# Fitting an antibody to a STAS domain

A phenylalanine on a short helix lies at the centre of this site on a STAS domain-containing protein from Nonomuraea. In the starting antibody Fv, side chains from both the heavy and light chains met around its ring.

Target sequence: MLPFTLSCQHLPGGAVISVVGDVDATTSAHLDAYIAQLRRAPGDHLVFNLQKMPFLDSSGLNVLLNARKLAHQHGGEIHLANIQPAPARMLQITGVGQFLPLYDTLGHAITAMLAFARPRPPAAPETRGDVSV

Starting Fv: VH: DVQLQESGPSLVKPSQTLSLTCSVTGDSVADGVWSWIRKFPGNRLEYMGYVSHFLGEDYNPSLKSRISITRDTSKNQYYLDLNSVTTEDTATYYCANMGRAYWGQGTLVTVSA VL: DIVLTQSPATLSVTPGNSVSLSCRASQSITPKLHWYQQKSHESPRLLIKFVSQLQSGIPSRFSGSGSGTDFTLSINSVETEDFGMYFCQQMYEGVGTFGGGTKLEIK

Every structure here was computed, and every statement about binding comes from a prediction rather than a measurement. Antibody residues carry H: or L: and are numbered sequentially along each chain; residues without a prefix belong to the target. Each trial was built on and compared with the parent, the best design up to that point.

## The loops around F99

Trial 1 combined H:R100L + L:F50Y. The arginine, in CDR-H3, had rested against Q92, and the phenylalanine, in CDR-L2, against L100 and P101. Predicted affinity fell. The variant could not be placed reliably on the target, so neither the lost charge nor the added hydroxyl could be singled out.

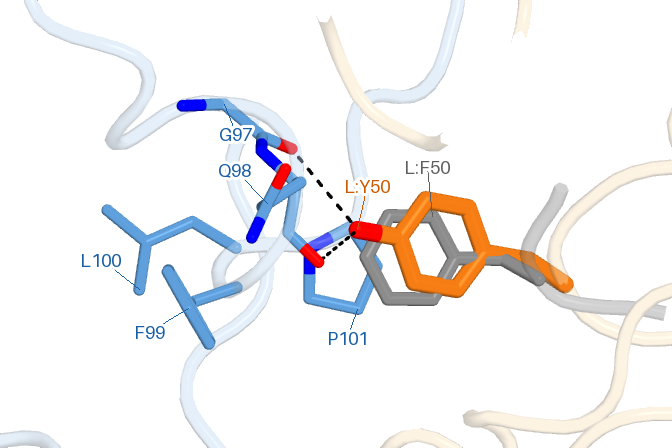
L:F50Y near target residues G97 to P101, with the old side chain gray, the new one orange and the target blue. Each close-up shows one of several predicted models, with close polar atoms joined by dashes; the text follows the consensus of the predictions, so the two can differ.

Trial 2 made two replacements in CDR-L3, L:M91S + L:G94F. The methionine had touched F99, while the glycine had no steady contact. The result was a large predicted gain, and this variant became the parent. L:S91 still touched F99 and added a hydrogen bond to the Q98 backbone, and L:F94 lay against R68 and F99. Nearby, L:K32 gained a hydrogen bond to H72, and the backbone hydrogen bond of L:Y92 moved from H72 to R68. The new ring probably covered unused surface while the serine satisfied a polar group, though their shares were not separated.

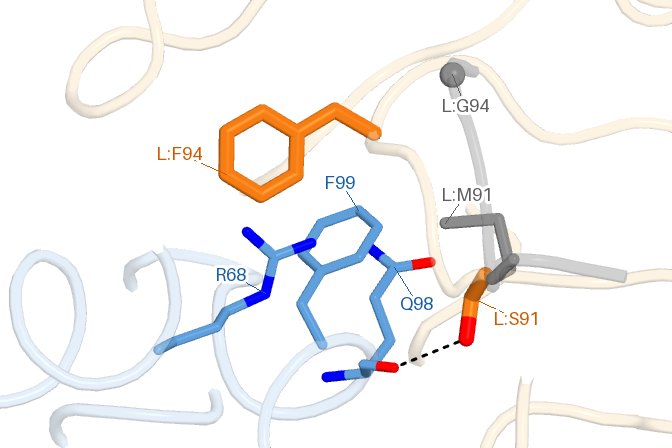
L:M91S + L:G94F with R68, Q98 and F99.

Trial 3 tested H:F54I + H:R100T. In the parent, the CDR-H2 phenylalanine spanned S58, L61, N62, L65 and V96, and the arginine touched Q92. Predicted affinity held about level, and the parent stayed. H:I54 reached only T94, and H:T100 had no lasting partner. The contacts did not explain why so much packing could go at so little cost.

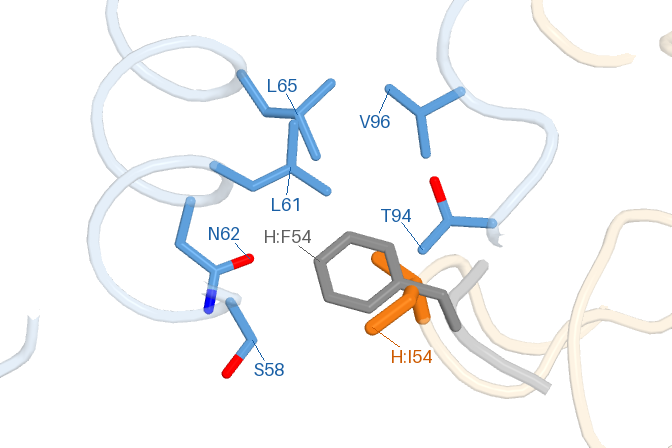
H:F54I among S58, L61, N62, L65, T94 and V96.

In trial 4, L:F94M alone replaced the ring lying against R68 and F99. This brought a predicted loss. Methionine kept F99 but gave up R68, suggesting that a flat aromatic face suited the arginine better than a flexible chain did.

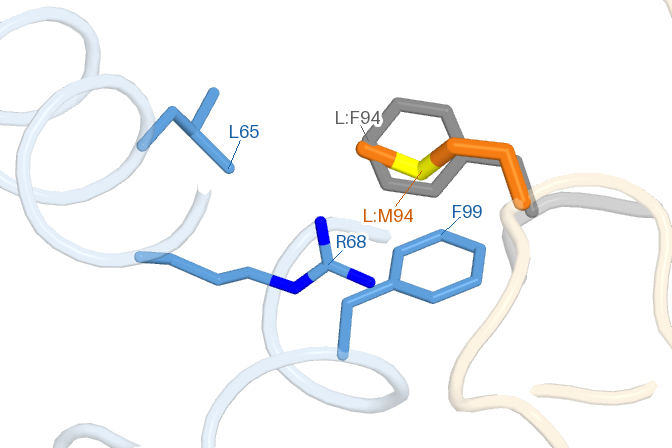
L:F94M beside L65, R68 and F99.

Trial 5 paired L:Y92W + L:F94E. The tyrosine had packed against H72 and hydrogen bonded to its backbone, while its own backbone bonded to R68; the phenylalanine had covered R68 and F99. Predicted affinity fell sharply. L:W92 touched H72 and F116 but lost both hydrogen bonds, and H:F54 slipped off L65 and V96. L:E94 formed a salt bridge with R68, yet also put a charge against F99. The cost of stripping water from that charge may have offset the bridge, although the tryptophan could also have been responsible.

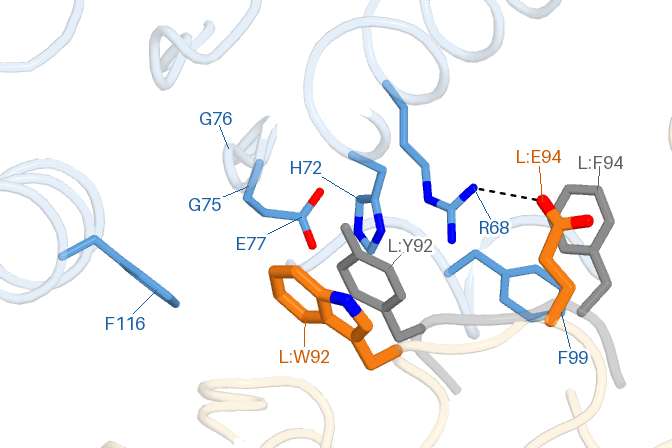
L:Y92W + L:F94E with R68, H72, E77, F99 and F116.

## CDR-H2 and other loop contacts

Trial 6 introduced H:L55M + L:F50R. The leucine had sat against V96 and F99, and the phenylalanine against Q98 and P101. The pair lowered predicted affinity. H:M55 kept the same partners, whereas L:R50 traded the ring's packing for contact with L102 and hydrogen bonds to the G97 and L100 backbones. H:F54 also left L65 and V96. The added polar bonds apparently did not repay the lost packing.

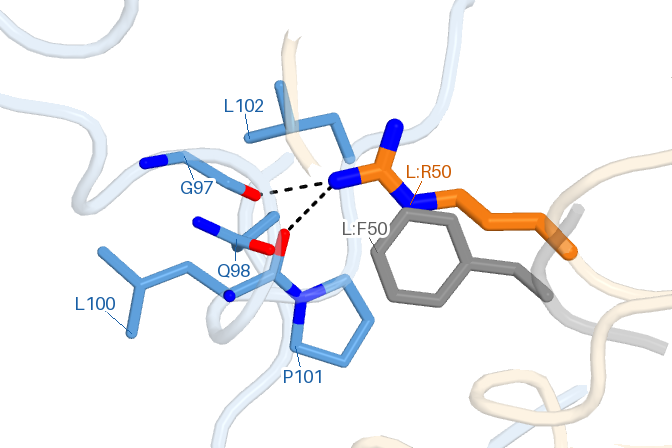
L:F50R near G97, Q98, L100, P101 and L102.

Trial 7, H:F54W + H:L55G, changed the neighbours that together covered the patch from S58 to L65, along with V96 and F99. A large predicted loss followed. No dependable pose emerged; the bigger ring may have crowded the patch, or glycine may have left a gap over V96 and F99.

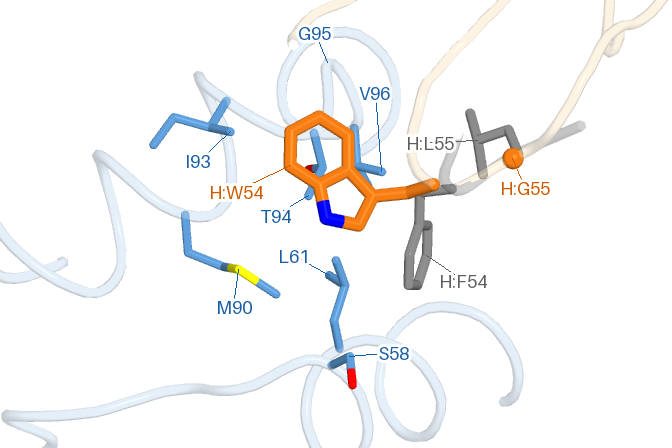
H:F54W + H:L55G laid onto the parent's pose, near S58, L61 and I93 to V96.

Trial 8 joined H:S52N + L:E93D. The serine had only grazed T94, and the glutamate had only brushed R68 and F99. Predicted affinity dropped steeply. The binding pose became uncertain, which such faint contacts did not explain. Either residue may have helped shape its loop.

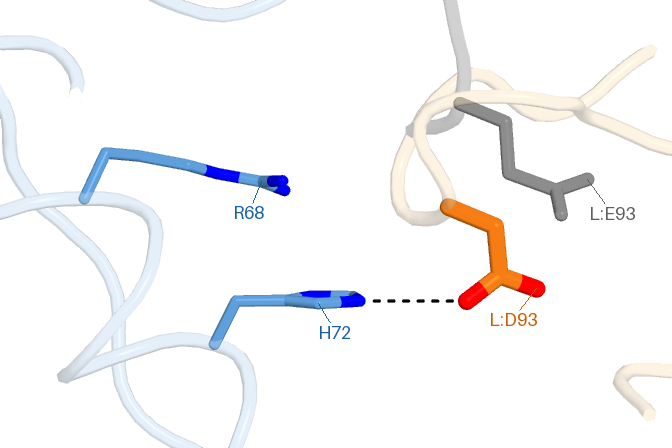
L:E93D near R68 and H72.

Trial 9 changed only the leucine over V96 and F99, with H:L55N. The predicted loss was large, and the model found no convincing pose. Asparagine is close to leucine in size, so the likely problem was a polar amide facing two nonpolar side chains.

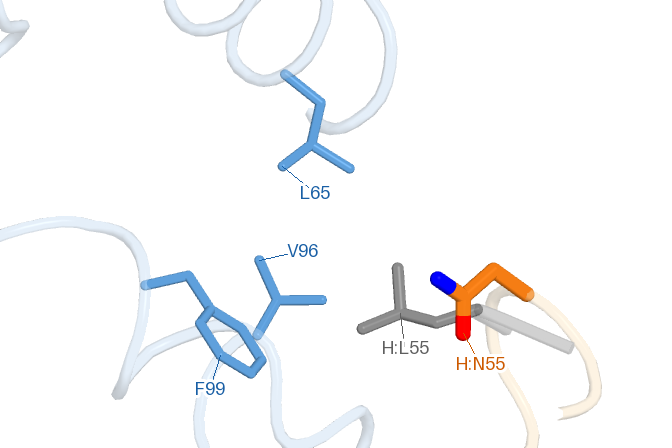
H:L55N laid onto the parent's pose, beside L65, V96 and F99.

Trial 10 made H:D31E + H:D58G. The first aspartate, in CDR-H1, had touched I93; the second, in CDR-H2, had no steady target contact. Predicted affinity rose, and both replacements passed into the new parent. H:E31 still touched I93 and H:G58 made no steady contact, so the contacts offered no explanation. Longer reach, one less negative charge or a freer backbone might have contributed.

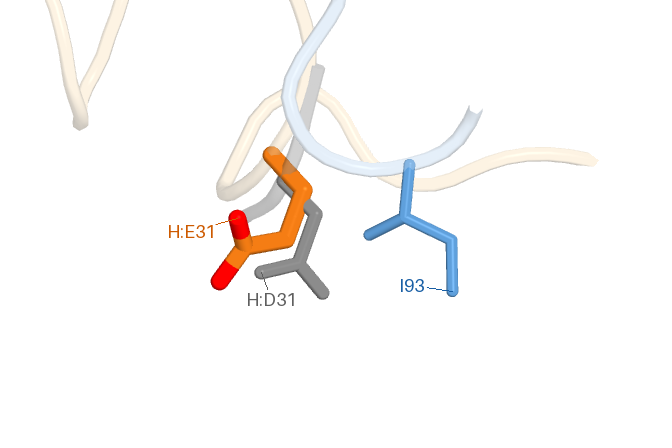
H:D31E next to I93.

Trial 11 returned to the leucine against V96 and F99 with H:L55Y. Predicted affinity fell a long way. Tyrosine kept both partners and added L65, so touching more residues was not enough. Together with the asparagine result, this suggested a spot suited to a moderately sized, nonpolar side chain.

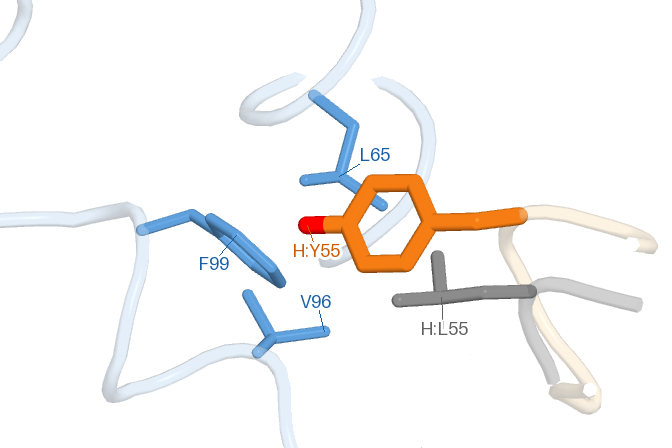
H:L55Y with L65, V96 and F99.

Trial 12 restored two starting residues through H:E31D + L:F94G, replacing the glutamate on I93 and the ring on R68 and F99. It produced a large predicted loss and no trustworthy pose. Removing the ring was a plausible cause, given the methionine result, but the heavy-chain replacement may have added to it.

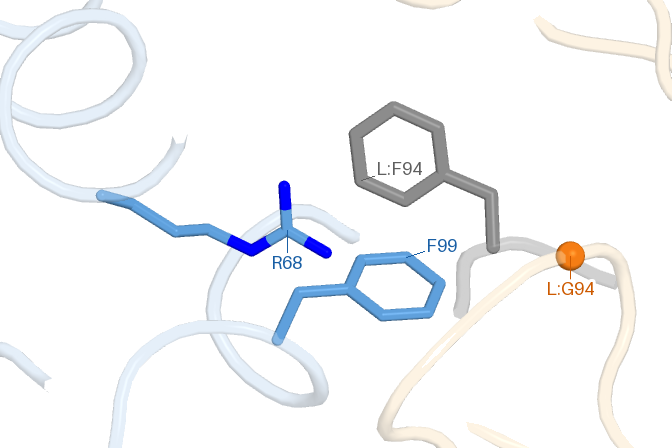
L:F94G laid onto the parent's pose, near R68 and F99.

## The P101 side and the surrounding rim

Trial 13 tested L:P31V in CDR-L1, where proline had touched P101 and F116. Predicted affinity rose sharply, making this the parent. Valine kept both partners, while neighbouring L:T30 left F116 to pack against E77 and hydrogen bond to it. Releasing proline's backbone constraint probably let the loop settle into a better position without giving up nonpolar contact.

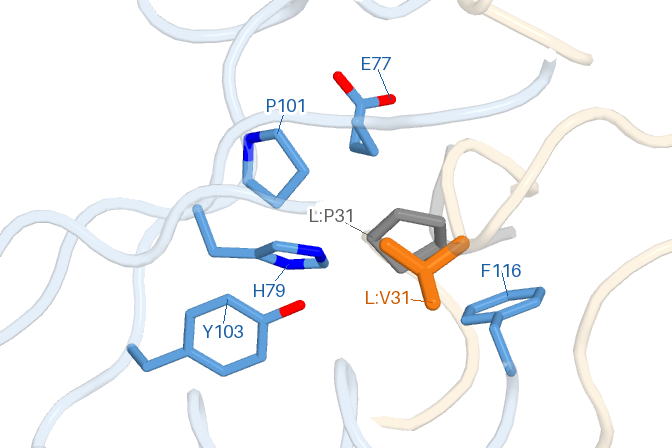
L:P31V among E77, H79, P101, Y103 and F116.

Trial 14 combined H:S52L + H:F54I. The serine had skimmed T94, and the ring had spanned S58, L61, N62, L65 and V96. The outcome was a large predicted loss. H:L52 met G95, H:I54 only grazed L61, T94 and V96, and H:L55 lost F99. Isoleucine had been tolerated in trial 3, so suspicion fell on the added bulk at H:52, though the parent and accompanying replacement differed.

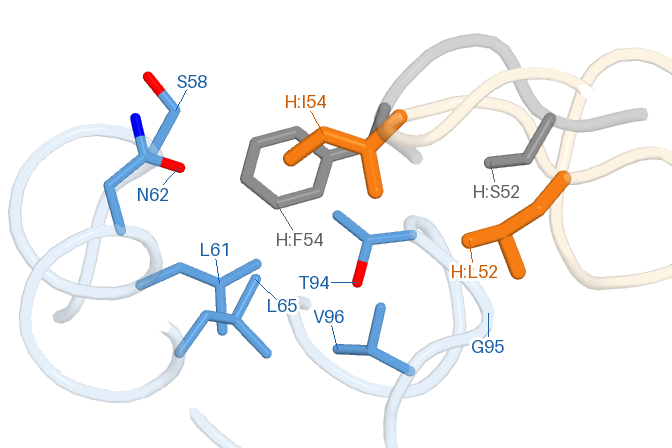
H:S52L + H:F54I near L61, L65, T94, G95 and V96.

In trial 15, L:F50N replaced the ring covering Q98, L100 and P101. Predicted affinity declined. Asparagine held no steady contact, L:V31 lost P101, H:R100 lost Q92, and L:T30 lost its hydrogen bond to E77. New hydrogen bonds to Q98 from H:G99 and L:K32 did not compensate. The ring seemed to help seat the neighbouring loops as well as cover the target.

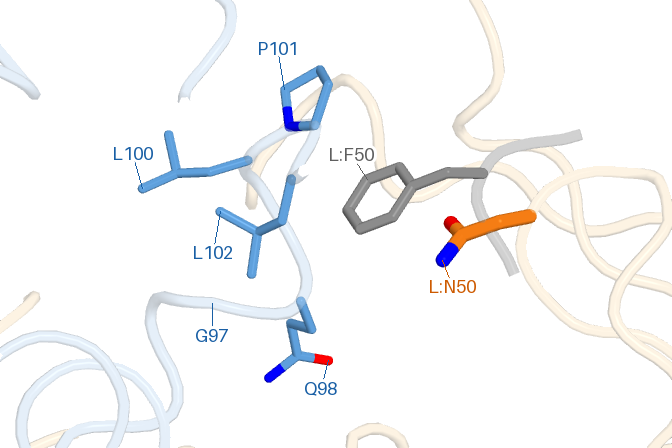
L:F50N near G97, Q98, L100, P101 and L102.

Trial 16 tried H:R100K + L:Y92F. The arginine had touched Q92; the tyrosine had packed against H72 and formed hydrogen bonds with R68 and the H72 backbone. Predicted affinity was essentially unchanged, and the parent was retained. Lysine still touched Q92, while L:F92 stayed against H72 and bonded through its backbone to R68 and H72. The tyrosine hydroxyl appeared dispensable in this pairing.

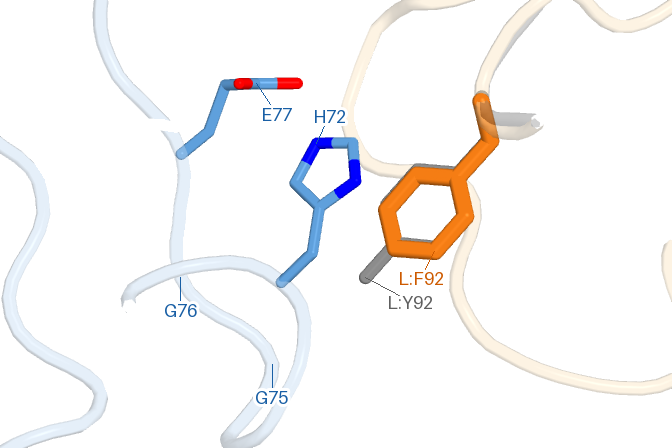
L:Y92F beside H72, G75, G76 and E77.

## The complete interface

The best design came from trial 13. It carried H:D31E + H:D58G + L:P31V + L:M91S + L:G94F, with a confidently modelled interface and a large predicted gain over the start.

Final Fv: VH: DVQLQESGPSLVKPSQTLSLTCSVTGDSVAEGVWSWIRKFPGNRLEYMGYVSHFLGEGYNPSLKSRISITRDTSKNQYYLDLNSVTTEDTATYYCANMGRAYWGQGTLVTVSA VL: DIVLTQSPATLSVTPGNSVSLSCRASQSITVKLHWYQQKSHESPRLLIKFVSQLQSGIPSRFSGSGSGTDFTLSINSVETEDFGMYFCQQSYEFVGTFGGGTKLEIK

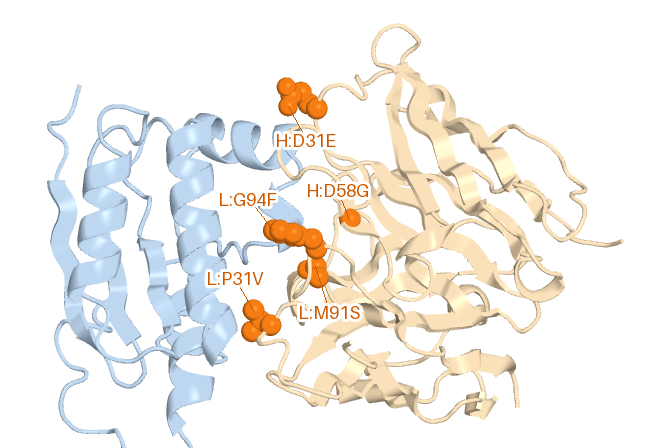
The final complex, with the target pale blue, the antibody pale orange and the side chains that differ from the start shown as orange spheres.

The predictions favored nonpolar cover around F99: leucine at H:55 against V96 and F99, and phenylalanine at L:94 across F99 and R68. Along the P101 side, they favored phenylalanine at L:50 and valine over proline at L:31.

Polar contacts framed this core in the favored design. L:S91 bonded to the Q98 backbone, L:T30 and L:K32 engaged E77, and L:Y92 held R68 and H72, where phenylalanine also served. H:E31 and H:G58 were favored as a pair, while H:54 and H:100 tolerated some change.

The predictions argued against polar or bulky residues at H:55, against giving up the rings at L:50 and L:94, and, less directly, against enlarging H:S52. In these trials, variants that traded nonpolar packing for a salt bridge or extra hydrogen bonds were predicted to bind more weakly.